Student: The target is a luciferase domain-containing protein from Paenibacillaceae, and the site mixes histidines, exposed phenylalanines and polar backbone along strands and loops. How can a nanobody cover the greasy parts while satisfying the hydrogen-bonding groups between them?

The target sequence is: MTERTKPPAWFAEVCAWPGVTTGPHRFGGTEFLVNGKEIGHTHGFSLVDILLPKAVRDEAIARGKASPHHIHPESNWVSVHVTDDAAAAHAVELLRFNYDRLMNKDSARD

The starting nanobody is: QVQLQESGGGLVQAGGSLRLSCAASGSDGIINLMGWYRQAPGKQREFVAISISGGIGYAGSVKGRFTISRDNAKNTVYLQMNSLEPEDTAVYYCNVIDGEWEYWGQGTQVTVSA

Backbone model:
Amino acid sequence: MTERTKPPAWFAEVCAWPGVTTGPHRFGGTEFLVNGKEIGHTHGFSLVDILLPKAVRDEAIARGKASPHHIHPESNWVSVHVTDDAAAAHAVELLRFNYDRLMNKDSARD
Amino acid sequence: QVQLQESGGGLVQAGGSLRLSCAASGSDGIINLMGWYRQAPGKQREFVAISISGGIGYAGSVKGRFTISRDNAKNTVYLQMNSLEPEDTAVYYCNVIDGEWEYWGQGTQVTVSA
């Protein structure tokens, strides 16, 4: 019979980053947000879509860390199909890239 | 709670066709994403096809040979598989995203003989 997937450890890790909040995504799934800006989103726990600068997108695809977007392969969105731990690590790495960029825009506070 | 029932697998000779179905029941609303993955023995599960309101996508290895479609009235997704090759042999899994929840079917075996 059908099983409901529990949130995996990588998902919980991203949710725990300082300043990250979550919200619903337009086509189902979860957006990860920092100060109201999306760093990436999921469709369930096996598909993660991440908008990247073109150079970063191209490098991520060339190195096998992500695939062209599952619907719009020509765009600067990439897809990570999280089917094993290596893919999960790649998704976290790319989400972290966006997180760091957005956090660098804000004034540091301690 | 969503329940998934896959069907349509079987044994077919290379060059043949099969049509997989996955009927979803128990949704309280619109099922936003329905798709197919597959897993061959000793390999990782891999993406095959996806249908969402924003469009349809395919893995490069099946593009042009496989067609995903759905009947929203029945909450059923289909995978038409043409020009089958032995390398398509795998268990095919239905994948559904309903709200925040991800569901997987139990899989249906597709075997393509030379």
């Amino acid at each position: 019979m059908t099983e409901r997937t529990k949130p995996p450890a990588w998902f919980a890790e991203v949710c725990a980053w300082p300043g990250v909040t979550t919200g619903p995504h337009r086509f189902g799934g979860t957006e990860f947000l920092v100060n109201g800006k999306e760093i990436g989103h999921t469709h369930g726990f096996s598909l993660v879509d991440i908008l990247l600068p073109k150079a970063v997108r191209d490098e991520a695809i060339a190195r096998g860390k992500a695939s062209p977007h599952h619907i719009h392969p020509e765009s600067n969105w990439v897809s990570v199909h999280v089917t094993d731990d290596a893919a999960a690590a790649h998704a976290v790495e790319l989400l972290r890239f966006n997180y760091d960029r957005l956090m660098n825009k804000d004034s540091a506070r301690d | 709670q969503v329940q998934l029932q896959e069907s349509g697998g079987g044994l077919v000779q290379a060059g043949g066709s099969l049509r997989l179905s996955c009927a979803a029941s128990g949704s309280d609303g619109i099922i936003n994403l329905m798709g197919w993955y597959r897993q061959a023995p000793g390999k990782q599960r891999e993406f095959v096809a996806i249908s969402i309101s924003g469009g349809i996508g395919y893995a490069g290895s099946v593009k042009g040979r496989f067609t995903i479609s759905r009947d929203n009235a029945k909450n059923t997704v289909y995978l038409q598989m043409n020009s089958l090759e032995p390398e398509d042999t795998a268990v095919y899994y239905c994948n559904v995203i309903d709200g925040e929840w991800e569901y997987w079917g139990q899989g249906t075996q597709v075997t393509v003989s030379a």

Tutor: We can ask that of each variant, comparing it with the template, the best design so far. Every structure and effect here is computed, with no lab measurement behind it. Numbering runs sequentially along each chain rather than following an antibody scheme, and substitutions are always in the binder.

Student: What does N32Q do, in CDR1?

Tutor: It is predicted to be tolerated. N32 rests against target F27 and G28, while the longer glutamine keeps only F27. Elsewhere, binder R45 picks up target T83. The amide's exact reach seems to matter little, and the template stays.

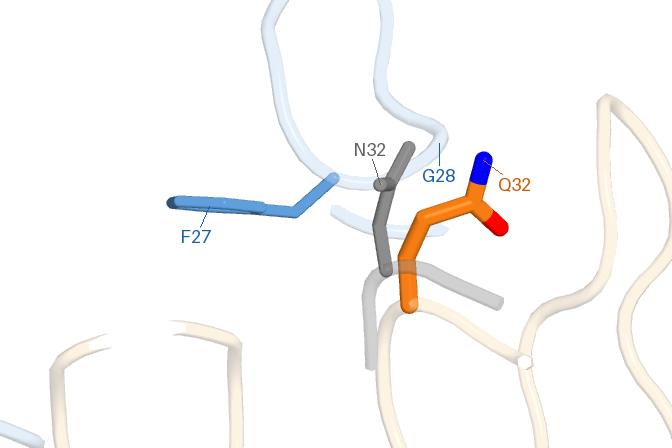
N32Q beside target F27 and G28, with the old side chain gray, the new one orange and target residues blue. Here and below, any dashes link polar atoms that lie close in one sampled model; the description keeps to bonds found in a majority of the models.

Student: What about I56V in CDR2 with Y103P in CDR3?

Tutor: Predicted binding is far weaker, and no reliable pose emerges. I56 only grazes target I71, whereas Y103 lies against target T2 and R4 and hydrogen-bonds to R4. Proline removes the ring and hydroxyl and constrains the backbone, making it the likelier cause, though the pair cannot prove that.

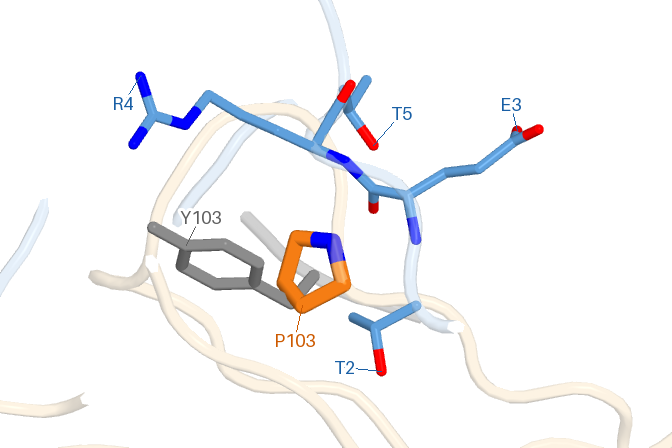
Y103P laid onto the template's pose, near target T2, E3, R4 and T5.

Student: And E102F, in CDR3?

Tutor: It is predicted to destabilize the complex severely. E102 pairs backbone to backbone with target T5, packs against T5, G44 and F45, and hydrogen-bonds to S46 and the backbone of F45. Phenylalanine cannot accept those side-chain bonds, which may be why the variant has no convincing placement.

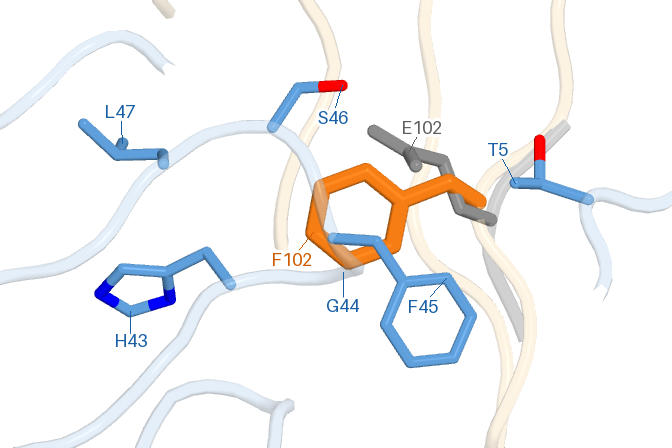
E102F laid onto the template's pose, near target T5 and H43 through L47.

Student: How does I52W in CDR2 fare with I97L in CDR3?

Tutor: Predicted affinity is much lower. In the template, I52 touches target F27 and I71, and I97 touches target H43 and G44. The variant has no dependable pose to compare. Tryptophan could crowd its neighbors, or leucine's different branching could fit poorly, and we cannot separate the two.

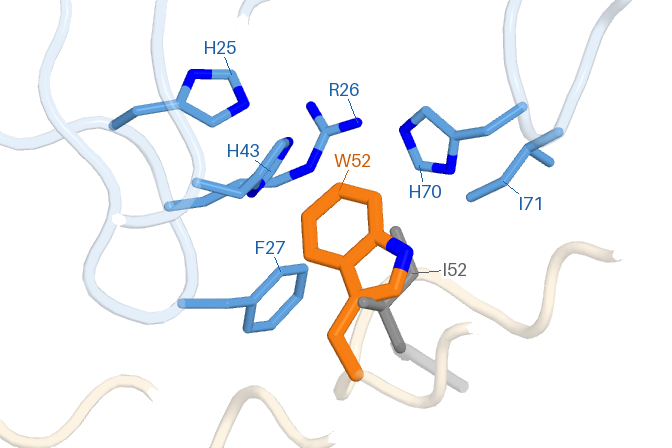
I52W among target H25, R26, F27, H43, H70 and I71.

Student: What happens with I56D?

Tutor: Predicted binding is about the same. Isoleucine skims target I71, and aspartate only skims H70 and I71. Farther off, binder Q3 gains a bond to the backbone of target T2, while binder Q106 stops packing on target M1. Accepting a charge suggests that position 56 is largely exposed to water.

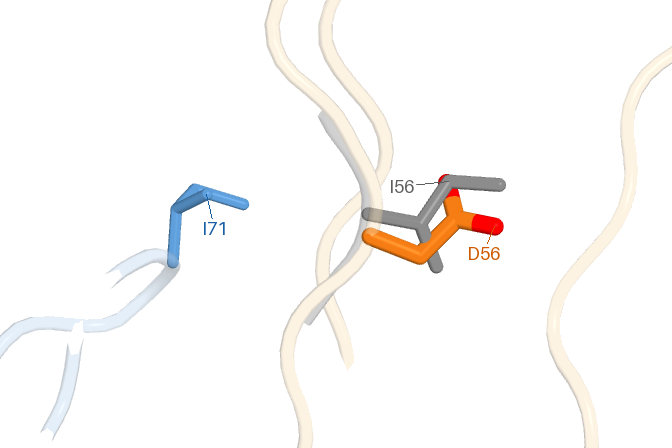
I56D near target I71.

Student: What about I97W?

Tutor: It is predicted to strengthen binding. Tryptophan keeps isoleucine's contacts with target H43 and G44, reaches F45 and hydrogen-bonds to the backbone of G28. Binder I52 also trades target I71 for H43, and binder E102 adds a bond to the backbone of target S46. A broad ring probably covers this surface better, since glycine leaves room for a close approach. This variant becomes the template.

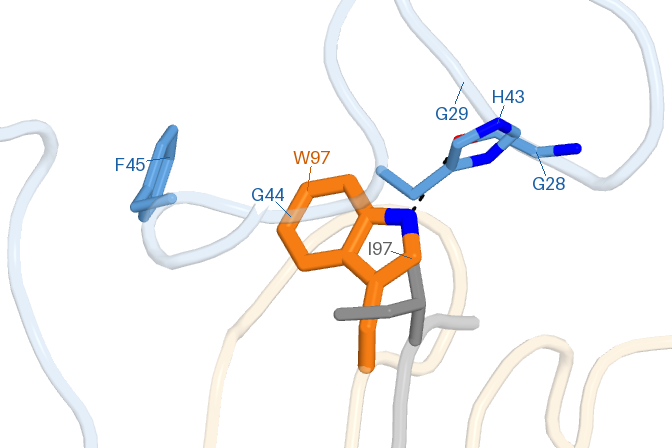
I97W with target G28, G29, H43, G44 and F45.

Student: And I56L on that template?

Tutor: Predicted affinity is essentially unchanged. Both isomers only brush target H70 and I71. Binder I52 regains target I71 and loses F27 and H43, with no evident net effect. We keep I56.

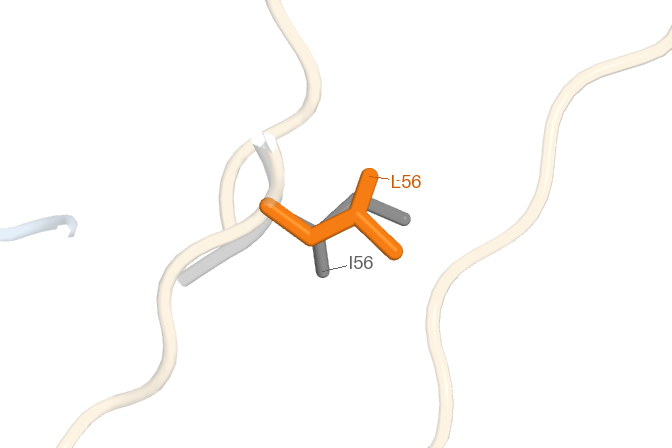
I56L, with no target residue close enough to be drawn.

Student: What do I52R and W97F do together?

Tutor: They are predicted to stabilize the complex greatly. I52 packs against target F27 and H43, whereas arginine lies along H43 and I71 and hydrogen-bonds to H70. F97 keeps target G44 and F45 but gives up tryptophan's contacts with G28 and H43. Binder F47 also gains target H70, and binder N32 leaves target F27.

Arginine offers a long aliphatic stem and a polar tip, which plausibly suits a patch of isoleucine and histidines. Neither substitution is isolated, so the credit is shared, and both enter the template.

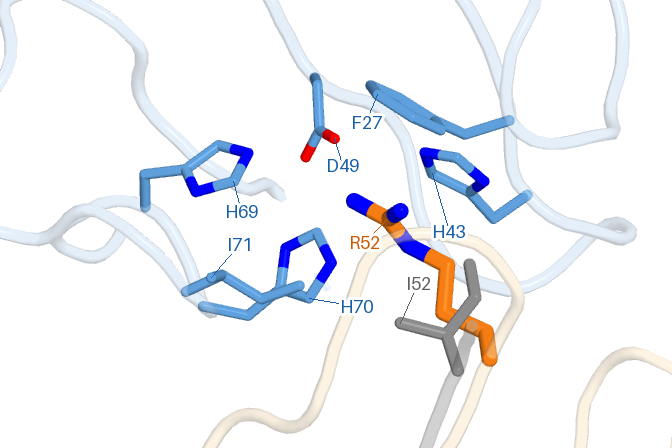
I52R among target F27, H43, D49, H69, H70 and I71.

Student: How does E102L fare?

Tutor: It is predicted to be very damaging, leaving no credible pose. The glutamate now bonds to the backbones of target F45 and S46 and to the S46 side chain, besides pairing with T5. Leucine is much closer to it in size than phenylalanine is, so missing polar bonds look like a better explanation than bulk alone.

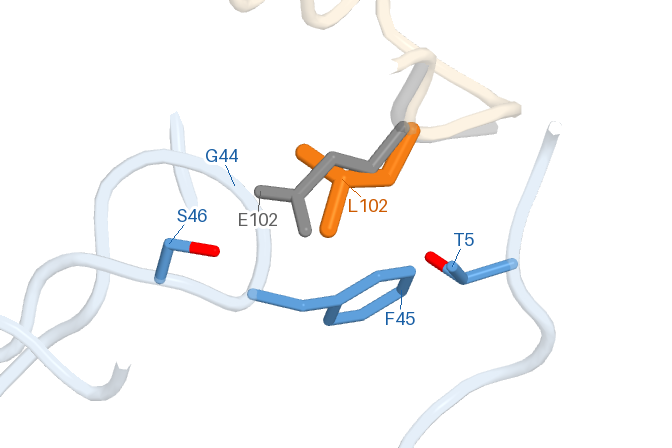
E102L laid onto the template's pose, near target T5, G44, F45 and S46.

Student: What about I56V with G57D, both in CDR2?

Tutor: Predicted binding is far weaker, and the variant finds no settled position. Both original residues make only glancing contact with target H70 and I71, so lost contacts do not explain it. Glycine may permit a backbone shape or a close approach that aspartate cannot.

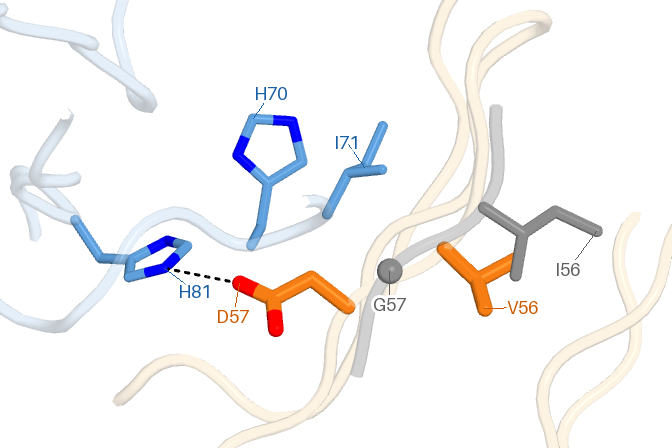
G57D and I56V near target H70, I71 and H81.

Student: And I56V alone?

Tutor: It is predicted to be tolerated, and the template stays. Valine skirts target H70 and I71 just as isoleucine does. That points to G57D as the trouble in the preceding pair. It also adds suspicion to Y103P, although that pair was built on an earlier template.

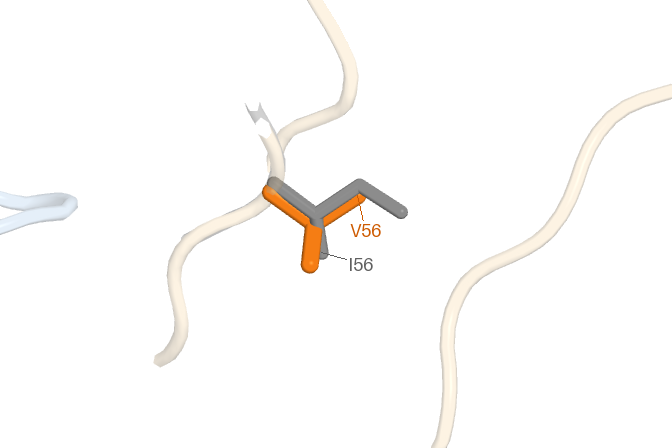
I56V, with no target residue near enough to be shown.

Student: What happens with R52K and F97Y?

Tutor: They are predicted to weaken binding. Lysine touches target H43 and H70 but lacks arginine's bond to H70 and its contact with I71. Tyrosine keeps target G44 and exchanges F45 for H43, while binder S53 loses target F27. Keeping the charge and the ring is apparently not enough, though either change could be responsible.

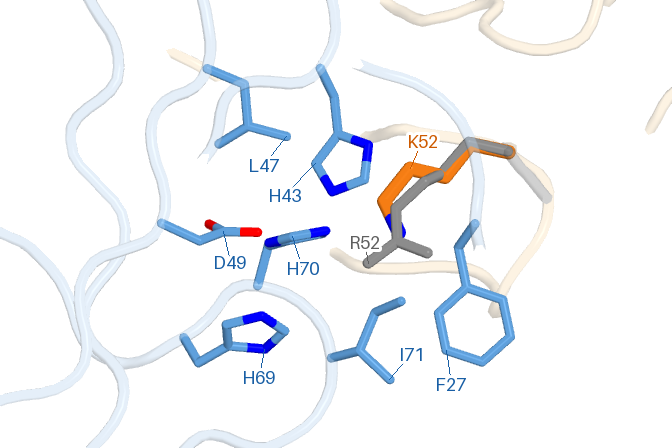
R52K among target F27, H43, L47, D49, H69, H70 and I71.

Student: How about Y58D in CDR2 with Y103Q?

Tutor: Predicted affinity falls sharply, with no trustworthy pose. Y58 makes a backbone-to-backbone bond with target H70, and Y103 packs against target T2 and R4. Aspartate could make the same backbone bond in principle, but may hold the loop differently. Glutamine lacks a flat ring for the arginine to lie on. Either could contribute.

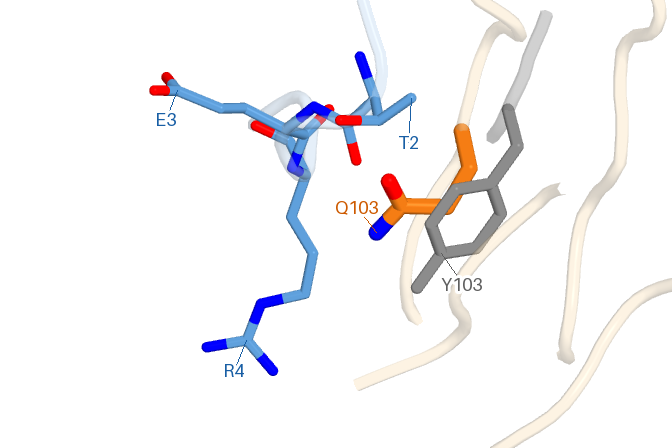
Y103Q near target T2, E3 and R4.

Student: What does E100F do, in CDR3?

Tutor: Predicted binding hardly moves. Glutamate and phenylalanine both sit at the fringe of target F45, so the new ring finds little to cover. Binder F97 loses target F45 and binder W101 loses target T5, without apparent cost. We keep E100.

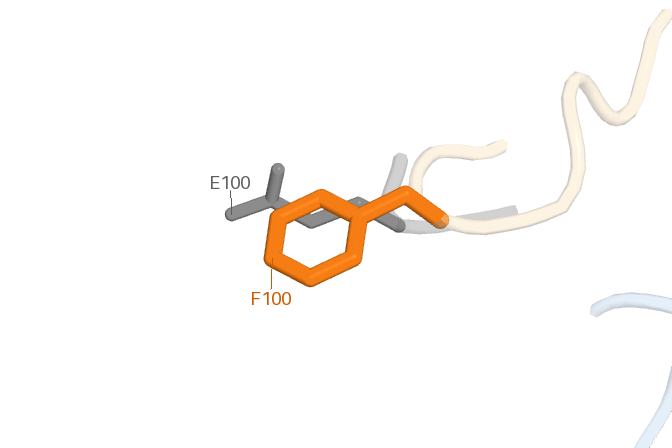
E100F, with no target residue close enough to be drawn.

Student: And R52K with G55Y, in CDR2?

Tutor: The pair is predicted to destabilize the complex greatly. Lysine packs against target H43, H70 and I71 but again lacks arginine's hydrogen bond. G55 scarcely meets target I71, whereas tyrosine packs on both F27 and I71. That added contact may fail to offset the missing bond, or replacing glycine may strain the loop.

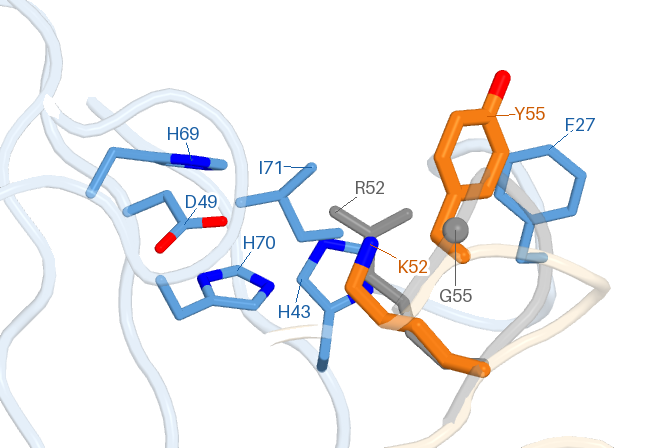
R52K and G55Y with target F27, H43, D49, H69, H70 and I71.

Student: What about R52F with F97L?

Tutor: Predicted binding is much weaker. F52 spreads over target F27, H43, H70 and I71, but cannot hydrogen-bond to H70. L97 keeps target G44 and reaches G28 and H43, but leaves F45. Among other shifts, binder Y103 regains its bond to target R4, while binder Q44 loses one to target D84. Wider hydrophobic contact seems a poor replacement for the arginine and ring together.

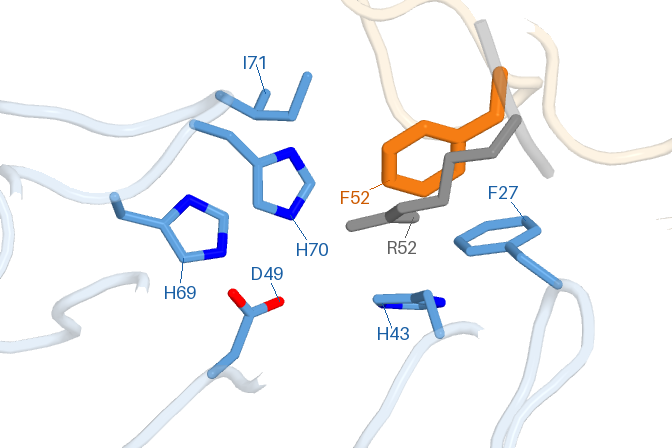
R52F among target F27, H43, D49, H69, H70 and I71.

Student: How does E102S fare?

Tutor: It is predicted to weaken binding severely, again without a reliable pose. Serine can hydrogen-bond, but is probably too short to reach target F45 and S46 as glutamate does. Together with phenylalanine and leucine, it suggests that this position needs both reach and a hydrogen-bond acceptor.

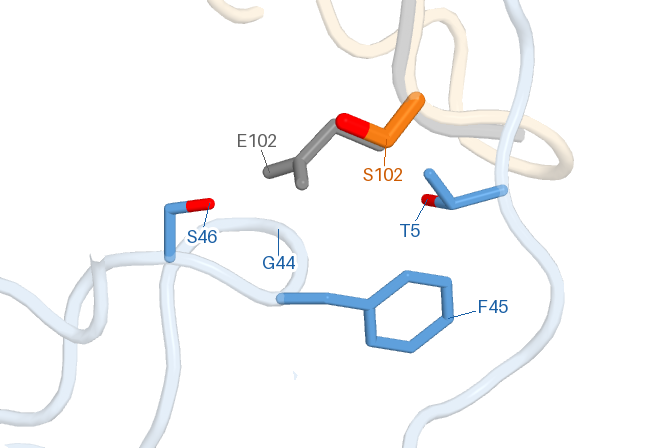
E102S laid onto the template's pose, near target T5, G44, F45 and S46.

Student: And E100D?

Tutor: It is predicted to be neutral. The shorter acid, like glutamate, has only marginal contact with target F45. Position 100 accepts either acid or a ring, so it probably lies outside the working interface. The template stays.

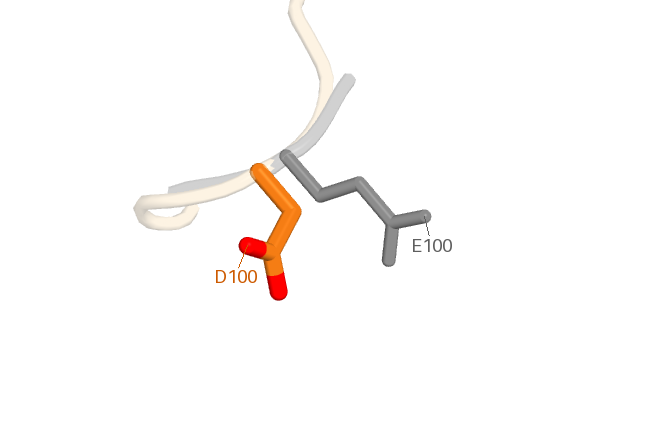
E100D, with no target residue near enough to be shown.

Student: What do G55P and F97S do?

Tutor: Predicted affinity is far lower. Proline presses on target I71, which glycine only grazes. Serine gives up the ring's packing on target G44 and F45, retaining just a light touch on G44. Binder N32 regains target F27, but binder R52 and Q106 lose their bonds to target H70 and M1, respectively. A stiffened CDR2 and an uncovered patch are both plausible causes.

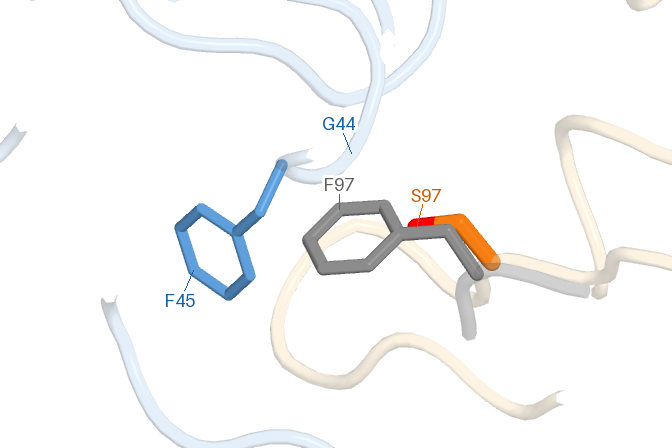
F97S beside target G44 and F45.

Student: Which design comes out best overall?

Tutor: The template carrying I52R and I97F. Its predicted binding is far stronger than the starting nanobody's, though the modelled interface is only moderately confident.

Its sequence is: QVQLQESGGGLVQAGGSLRLSCAASGSDGIINLMGWYRQAPGKQREFVAISRSGGIGYAGSVKGRFTISRDNAKNTVYLQMNSLEPEDTAVYYCNVFDGEWEYWGQGTQVTVSA

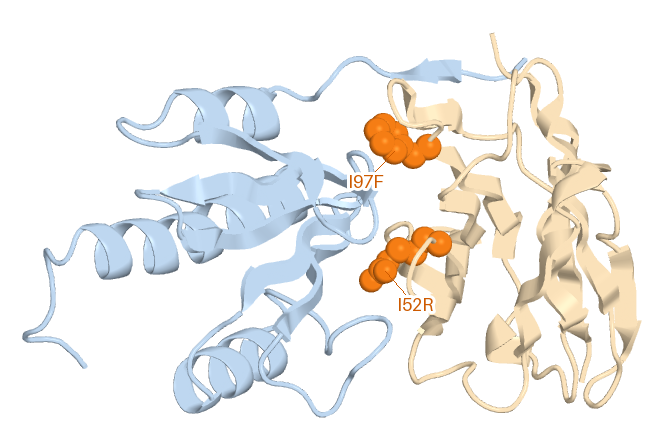
The final complex, with the target pale blue, the binder pale orange and side chains that differ from the start as orange spheres.

Student: So what does this target want from a binder?

Tutor: The predictions most clearly favor glutamate at binder position 102, bonding to target F45 and S46 while its backbone pairs with T5. Hydrophobic or short replacements are the things to avoid there. They also favor an aromatic ring at 97 over target G44 and F45, best as phenylalanine combined with arginine at 52, which lies along target H43 and I71 and bonds to H70.

Around these, binder W101 and Y103 cover the target's N-terminal segment, Y58 pairs with target H70, and framework Y37 and F47 meet target H81. Keeping Y58, Y103, G55 and G57 looks prudent, although the evidence against replacing them comes from paired substitutions. Positions 56 and 100 accept varied side chains, and 32 accepts either amide, all without predicted gain. Here the predictions favor well-placed rings and hydrogen bonds over simply adding hydrophobic contact.